# Side-chain swaps in a minibinder for a Pseudovibrio protoglobin

The target is a protoglobin domain-containing protein from Pseudovibrio, possibly just one domain of it.

Target sequence: MSLHRPVTSVIPKYRAFLGIDDQMLETARSLWSELEPALEPLLSEFHNKTDKVQGLGERTAARRPALIRKQKAHIALLLNGKLDGAYVASTMRTALAHREEGLPLAWYINSHVVIGEMICKHVAACHEGDPVRARAAEDAICKLVSLDIAVASSAYEAVLLD

Starting binder: MSKKERRKKFLELILDELRHMPNTSDESIKKLIDMVFEDDDGDKEQSDELLELIKKYIEALKKGDDEKADKYAKKILKH

This is the structural model for those sequences.
């Protein structure tokens, strides 16, 4: 008997609680063109940091390009603001991969937090001369990353129950 | 876990989620199909067949035809 709740069903409640309205989703969509060119170096730095913390040594070059590609695709789905079946599928794919590797939920969450902070710093820097836009960009990224963490945690729970 | 077993597990989870999100667009279903085959550029005919089955699954869900939706889900999971 499956005891998990569909990940899809929690998204409206999490959005409402976090204060993610349609204007914030439009702000997020507007940030993609400036964020996308920076994502590969940003994610490369993230993986360098993760390899050191986990004590697994340097990751092989063959796996890192695929991981970065999947991470970029997920961030694109998050920022397009549709929050639909493709977004949920991407979240489930990531949760399954973490489960198969035996990675604890806490590291899954920490990864979202670290990447989210890196993204926030980047978009803030892009709008340094426009404090109103910088604040709107930071708020949008912060709240969407918080949503993504909540949805990712729900997906991890769903994978464990199934 | 083998690629086939991983694909089936992924599809099982996704079909359950799609029951609660039948408004997912054709464009988004295509992106979802890309995830099913991951890094495998594979069999385009098999990918097109799966795309059509998922569209039919969603159409059945929109109409409230649970028997038809279950029939398509079984076909999808055999893919």

Every structure here is predicted, and the binding verdicts come from scoring those modelled interfaces, with nothing measured.

## I14F + M35Y

The binder's Ile14, in helix 1, rests against target Ala89 and Met92. Its Met35, in helix 2, covers target Ala86, Ala89, Ser90 and Arg93. Keep or toss this mutant, binding-wise?

Prediction: Toss; binding worsens sharply.

No reliable docked arrangement emerges, so new contacts cannot be read. Two aromatic rings may be too bulky for the space around target Ala89.

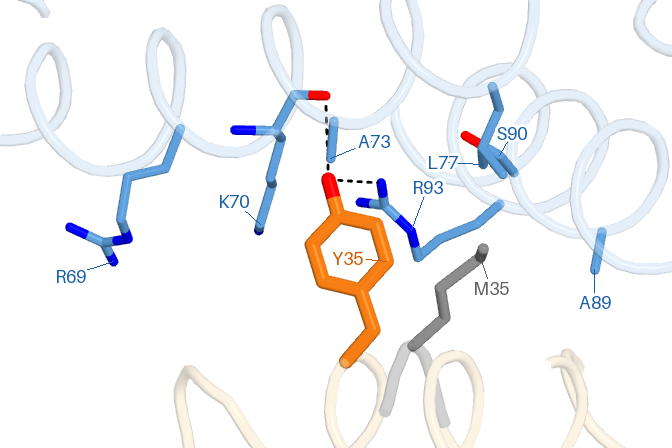
M35Y near target Ala89, Ser90 and Arg93, with the old side chain gray, the new one orange and target residues blue. In every panel, a dashed line is a polar contact in that particular model; a bond that most other predictions lack is treated as absent in the text.

## S28E + M35N

Binder Ser28, in helix 2, hydrogen-bonds to target Asp84, while Met35 lies across the Ala89 patch. Would the binder bind better or worse after these swaps?

Prediction: Worse.

The binder shifts position. Glu28 hydrogen-bonds to the backbone of target Gly85 but brings a negative charge near Asp84. Asn35 trades methionine's packing for a backbone hydrogen bond with target Arg93. Repulsion and lost packing could both contribute.

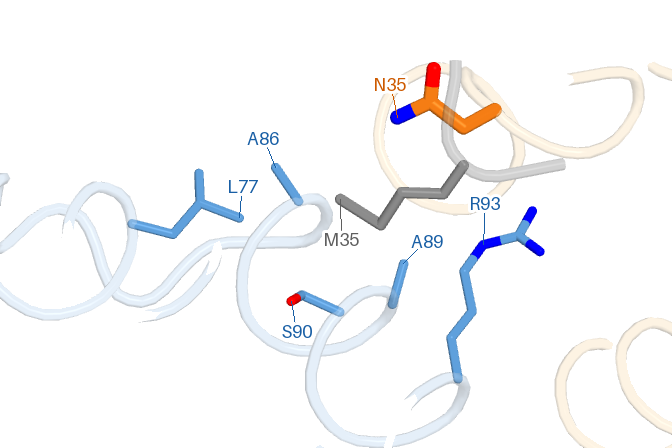
M35N beside target Ala86, Ala89, Ser90 and Arg93.

## D16Y + L32I

Binder Asp16, in helix 1, only grazes target His4. Leu32, in helix 2, contacts target Ala89. Do these swaps make the binder stickier?

Prediction: Yes, stickier.

Tyr16 settles against target Pro6, and Ile32 spans Gly85, Ala86 and Ala89. Aromatic rings pair well with proline, and isoleucine's branch near the backbone may suit this shallow surface of small residues. Either could explain the gain. Both swaps enter the working design.

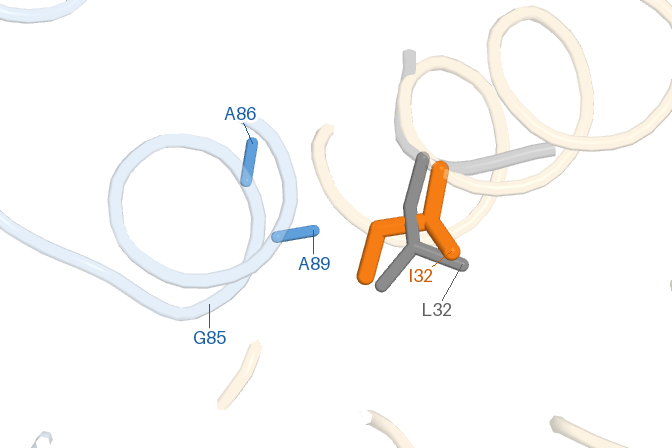
L32I against target Gly85, Ala86 and Ala89.

## F10M + M35Y

Binder Phe10, in helix 1, leans on target Ala89, Met92 and Arg93, sharing Ala89 and Arg93 with Met35. Does this pair of swaps impair binding?

Prediction: Yes, binding is badly impaired.

Met10 keeps the same partners, and Tyr35 exchanges target Ala86 for Leu77. Binder Ile14 and Glu17 both lose target Met92. The fit may be disturbed, though these modest changes hardly explain so large a drop.

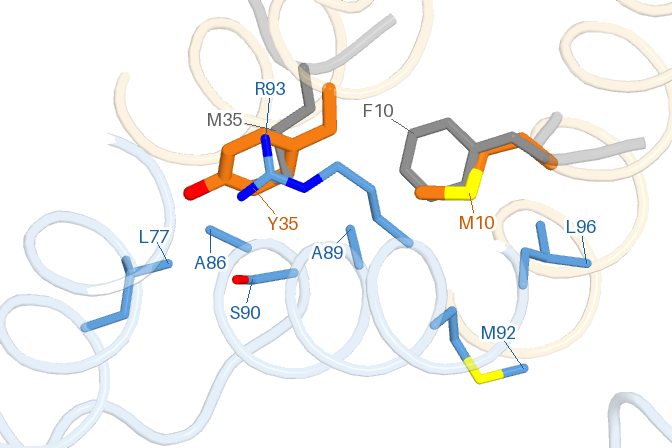
F10M + M35Y around target Leu77, Ala89, Met92 and Arg93.

## H20Y + K31I

Binder His20, at the end of helix 1, touches target Pro6. Lys31, in helix 2, touches target Ala86. Keep or toss?

Prediction: Either. Binding is essentially unaffected.

Tyr20 stays on target Pro6, while Ile31 retains Ala86 and adds Leu77. The extra hydrophobic contact brings no evident net benefit, and neither swap is carried forward.

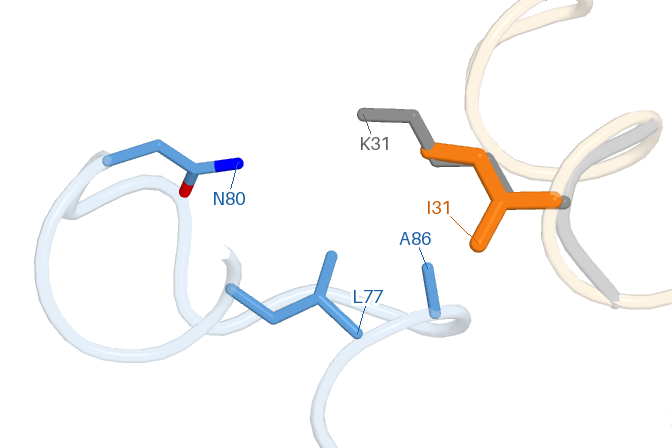
K31I near target Leu77, Asn80 and Ala86.

## F10L + E38D

Binder Phe10 sits on target Ala89, Met92 and Arg93. Glu38, in the loop after helix 2, rests on target Lys70 and forms a salt bridge with Arg93. Better or worse binding with this mutant?

Prediction: Neither, it should be similar.

Leu10 gives up target Ala89 but holds Met92 and Arg93. Asp38 forms salt bridges with both Lys70 and Arg93. Each swap preserves its position's chemistry, which probably explains the tolerance. The working design stays as it is.

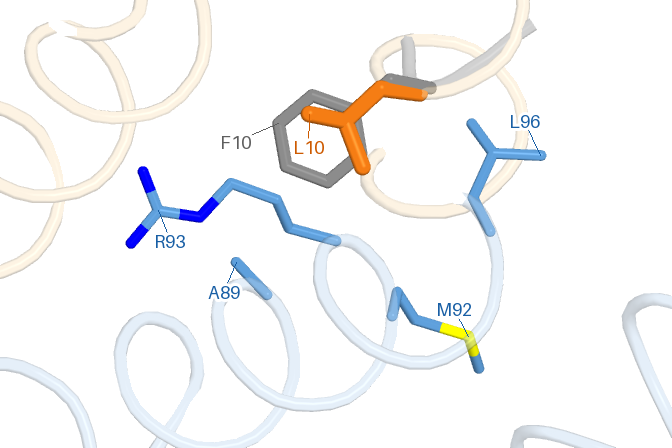
F10L beside target Ala89, Met92, Arg93 and Leu96.

## E38Y + D39N

These binder loop residues both pair with positive charges on the target, Glu38 with Arg93 and Asp39 with Arg69. Is the mutant stickier?

Prediction: No, less sticky.

Tyr38 lies against target Arg69 and Lys70, and Asn39 finds no lasting partner. Packing apparently cannot replace two salt bridges on this basic patch.

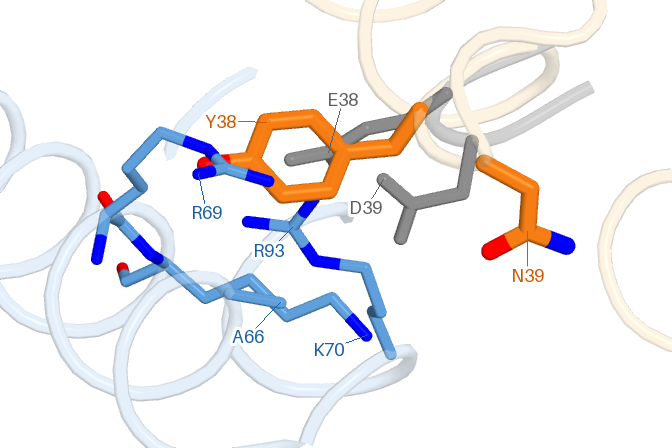
E38Y + D39N near target Arg69, Lys70 and Arg93.

## H20Y + H79F

Binder His20 contacts target Pro6, while His79, the binder's last residue, has no consistent contact with the target. Do these swaps impair binding?

Prediction: No, they improve it.

Tyr20 remains on target Pro6, and Phe79 stays out of the interface. Elsewhere, binder Met21 gains target Gly85, and Ser28 hydrogen-bonds to the backbone of target Ala86. A subtle reseating may be responsible, but the swapped residues' own contacts do not explain the gain, and H20Y brought none alongside K31I. Both swaps join the working design.

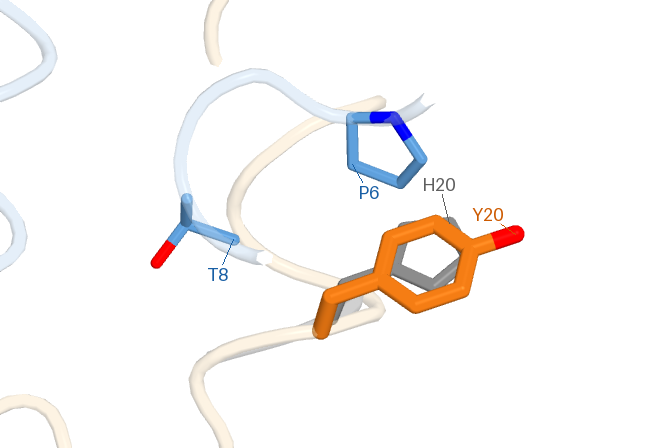
H20Y near target Pro6 and Thr8.

## L13I + E38R

Binder Leu13, in helix 1, just brushes target Val159 and Asp162. Glu38 sits by target Lys70 and Arg93. Keep or toss?

Prediction: Toss; binding worsens.

Ile13 picks up target Met92 and Leu96, but binder Phe10 and Ile14 lose Met92. Arg38 has no stable contact. Reversing the charge beside a basic patch is a likely cost, and Ile13 may also displace its neighbors.

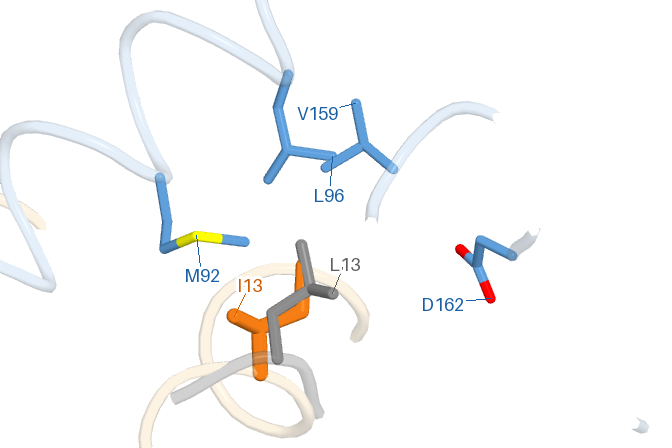
L13I among target Met92, Leu96, Val159 and Asp162.

## M35I + E38R

Binder Met35 stretches from target Ala86 to Arg93, the residue with which Glu38 pairs its charge. Would binding be better or worse?

Prediction: Worse.

Ile35 keeps most of the patch and adds a backbone hydrogen bond with target Arg93, but misses Ala86. Arg38 presses against target Lys70 and Arg93, positive against positive. Repulsion is a plausible cause, though the shorter reach of Ile35 may matter too.

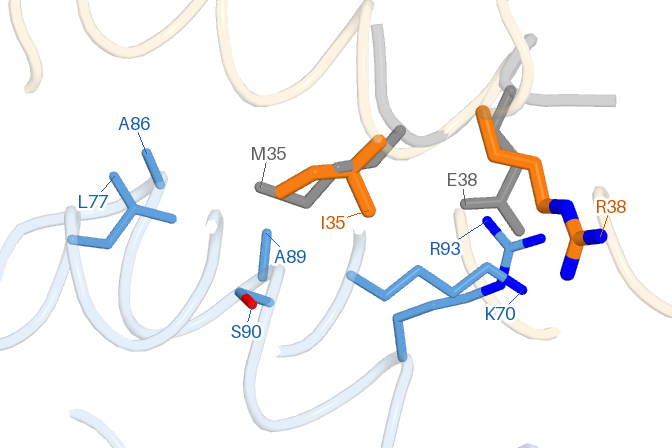
M35I + E38R near target Lys70, Ala86, Ala89 and Arg93.

## E17L + M35A

Binder Glu17, in helix 1, contacts target Pro6, Val7, Val88 and Met92, and hydrogen-bonds to the backbone of Val7 and Thr8. Met35 covers the Ala89 patch. Do these swaps make the binder stickier?

Prediction: No, far less sticky.

The complex has no dependable modelled pose. Leucine's side chain cannot accept hydrogen bonds and alanine offers little packing surface, so two anchors probably disappear together.

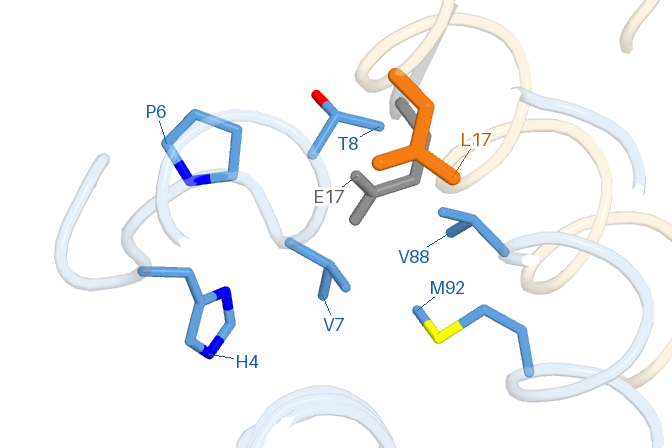
E17L near target Pro6, Val7, Thr8, Val88 and Met92.

## K9H + F10R

Binder Lys9, in helix 1, touches target Leu96 and forms a salt bridge with Asp162. Phe10 lies on target Ala89, Met92 and Arg93. Does this mutant impair binding?

Prediction: Yes, severely.

His9 manages only a hydrogen bond to target Asp162, and Arg10 scarcely reaches Leu96. Binder Arg6 also loses its salt bridge to target Glu100. A charged residue seems ill suited to Phe10's largely nonpolar site, and this end of the helix loses much of its hold.

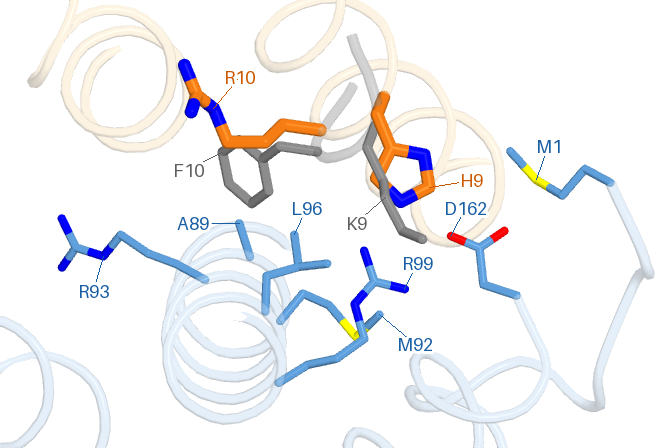
K9H + F10R near target Met92, Arg93, Leu96 and Asp162.

## I14W + M35D

Binder Ile14 and Met35 meet target Ala89 from different helices, with Ile14 also touching Met92. Keep or toss?

Prediction: Toss; binding falls steeply.

Trp14 keeps target Ala89 and hydrogen-bonds to the Gly85 backbone, but leaves Met92. Asp35 makes only glancing contact with target Arg93. An oversized ring and a short acid probably both fit this surface poorly.

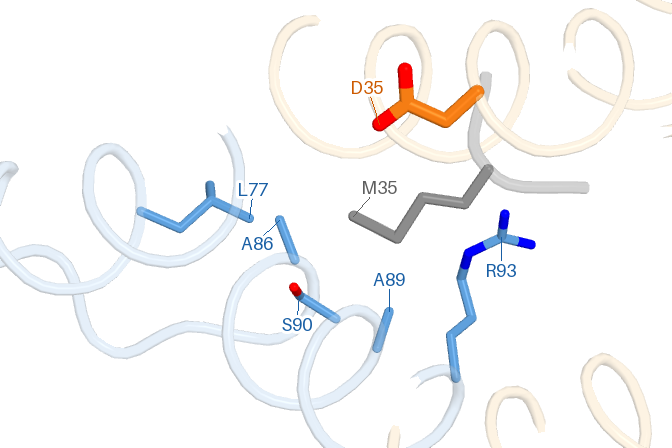
M35D beside target Ala86, Ala89, Ser90 and Arg93.

## K9R + I32L

Binder Lys9 contacts target Leu96 and Asp162. Ile32, which here reverts to leucine, spans target Gly85, Ala86 and Ala89. Better or worse binding?

Prediction: Worse.

Arg9 preserves the salt bridge to target Asp162 but loses Leu96. Leu32 touches only Ala89, and binder Ser28 loses its hydrogen bond to target Ala86. This fits a preference for isoleucine at 32, although K9R may share the blame.

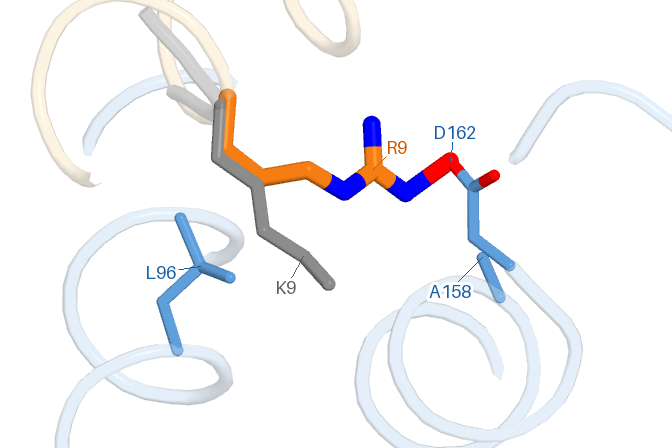
K9R near target Leu96, Ala158 and Asp162.

## M35E + D40K

Binder Met35 fills the Ala89 patch, while Asp40, in the following loop, has no regular partner on the target. Is this mutant stickier?

Prediction: No, much less sticky.

Glu35 retains target Ser90 and Arg93, with a backbone hydrogen bond to the latter, but abandons both alanines. Lys40 makes no steady contact. Lost hydrophobic packing is the more visible explanation, though making the loop more positive could also hurt.

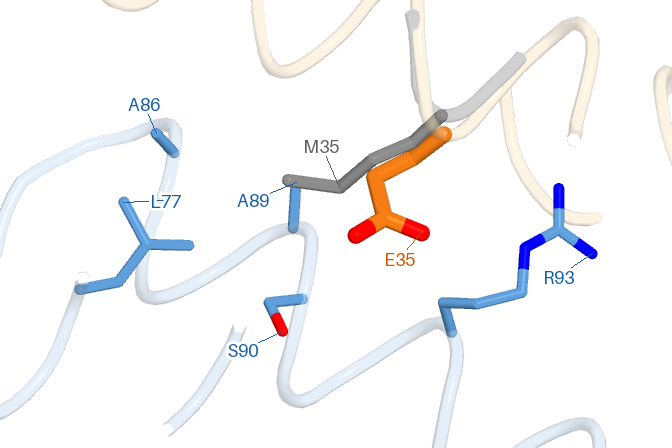
M35E near target Ala86, Ala89, Ser90 and Arg93.

## E17Y + E38D

Binder Glu17 grips the backbone of target Val7 and Thr8, and Glu38 pairs with target Arg93. Do these swaps impair binding?

Prediction: Yes, binding is heavily impaired.

Tyr17 still contacts target Pro6, Val7 and Met92, but both backbone hydrogen bonds vanish. Asp38 forms a salt bridge with Lys70 alone. Since E38D was tolerated alongside F10L, losing Glu17 is the likelier cause.

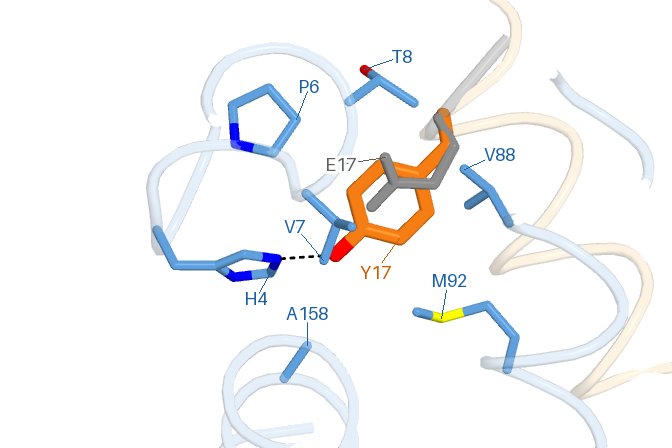
E17Y near target Pro6, Val7, Thr8 and Met92.

## S28N + E38W

Binder Ser28 hydrogen-bonds to the backbone of target Ala86, and Glu38 lies between target Lys70 and Arg93. Keep or toss?

Prediction: Toss; binding worsens.

Asn28 bonds to target Asp84 instead. Trp38 spreads over target Arg69, Lys70 and Ala73, while binder Met35 loses Arg93. Again, an aromatic ring seems a poor substitute for the acid, although the change at 28 may contribute.

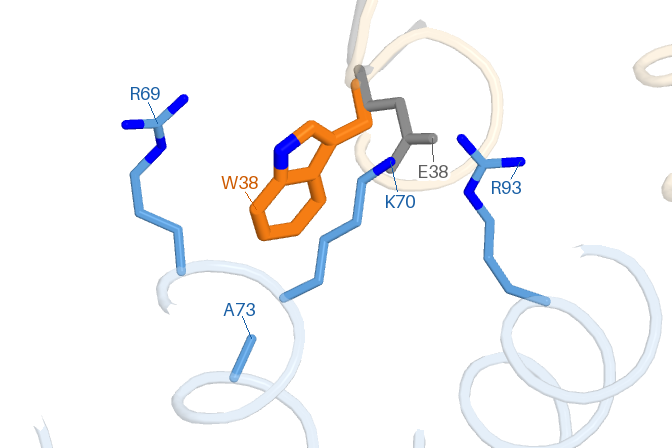
E38W among target Arg69, Lys70, Ala73 and Arg93.

## F10I + L13K

Binder Phe10 contacts target Ala89, Met92 and Arg93, while Leu13 skims target Val159 and Asp162. Would the binder bind better or worse?

Prediction: Much worse.

Ile10 holds only target Arg93. Lys13 reaches Met92 and Val159 and forms a salt bridge with Asp162, but binder Lys9 loses its packing there and Ile14 loses Met92. The new charge pair apparently cannot make up for the disrupted packing.

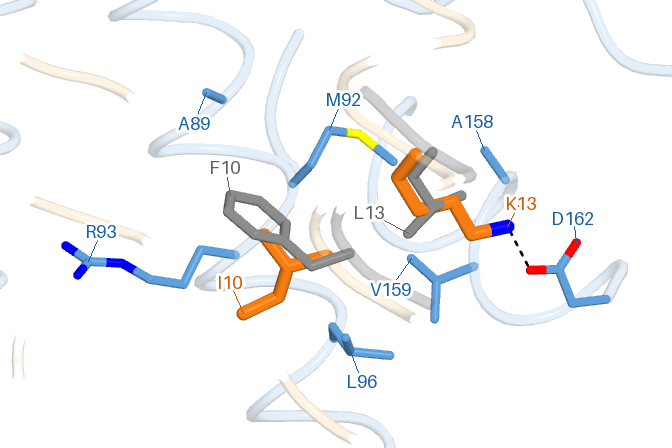
F10I + L13K near target Met92, Arg93, Val159 and Asp162.

## The resulting design

The best design overall carries D16Y + H20Y + L32I + H79F. It is predicted to bind far better than the starting binder, with a confidently modelled interface.

Final binder: MSKKERRKKFLELILYELRYMPNTSDESIKKIIDMVFEDDDGDKEQSDELLELIKKYIEALKKGDDEKADKYAKKILKF

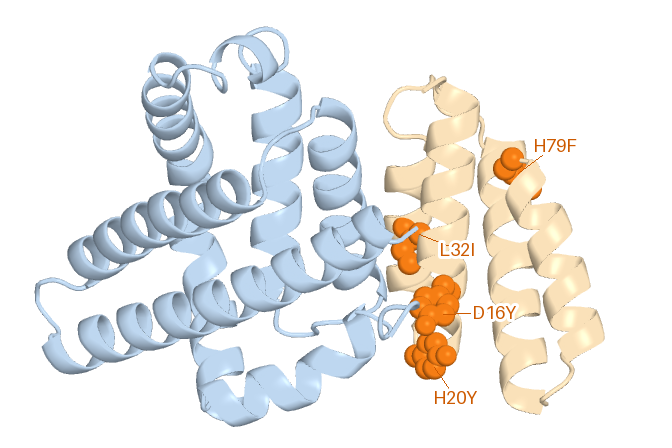
The whole final complex, with the target pale blue, the binder pale orange and side chains that differ from the start as orange spheres.

## What this target wants

Because the swaps come in pairs, preferences at single positions are inferences. The predictions favor a closely fitted hydrophobic center over target Gly85 to Arg93, built from binder Phe10, Ile14, Ile32 and Met35. Leucine appears tolerable at 10, but mutants with methionine, isoleucine or arginine there fare much worse. So do those with large rings at 14, and every mutant replacing Met35 loses predicted binding.

Near the target's N-terminus, the predictions favor Glu17 for its backbone hydrogen bonds, with Tyr16 and Tyr20 against target Pro6. In helix 2, small Ser28 fares better than the glutamate or asparagine mutants. Phe79 comes along without an evident interface role.

At the edges, the models favor complementary charges: binder Arg6 with target Glu100, Lys9 with Asp162, and an acid at 38 facing Lys70 and Arg93. They argue against positive or aromatic side chains at 38, a negative charge beside target Asp84, and any swap that gains a peripheral contact at the expense of central packing.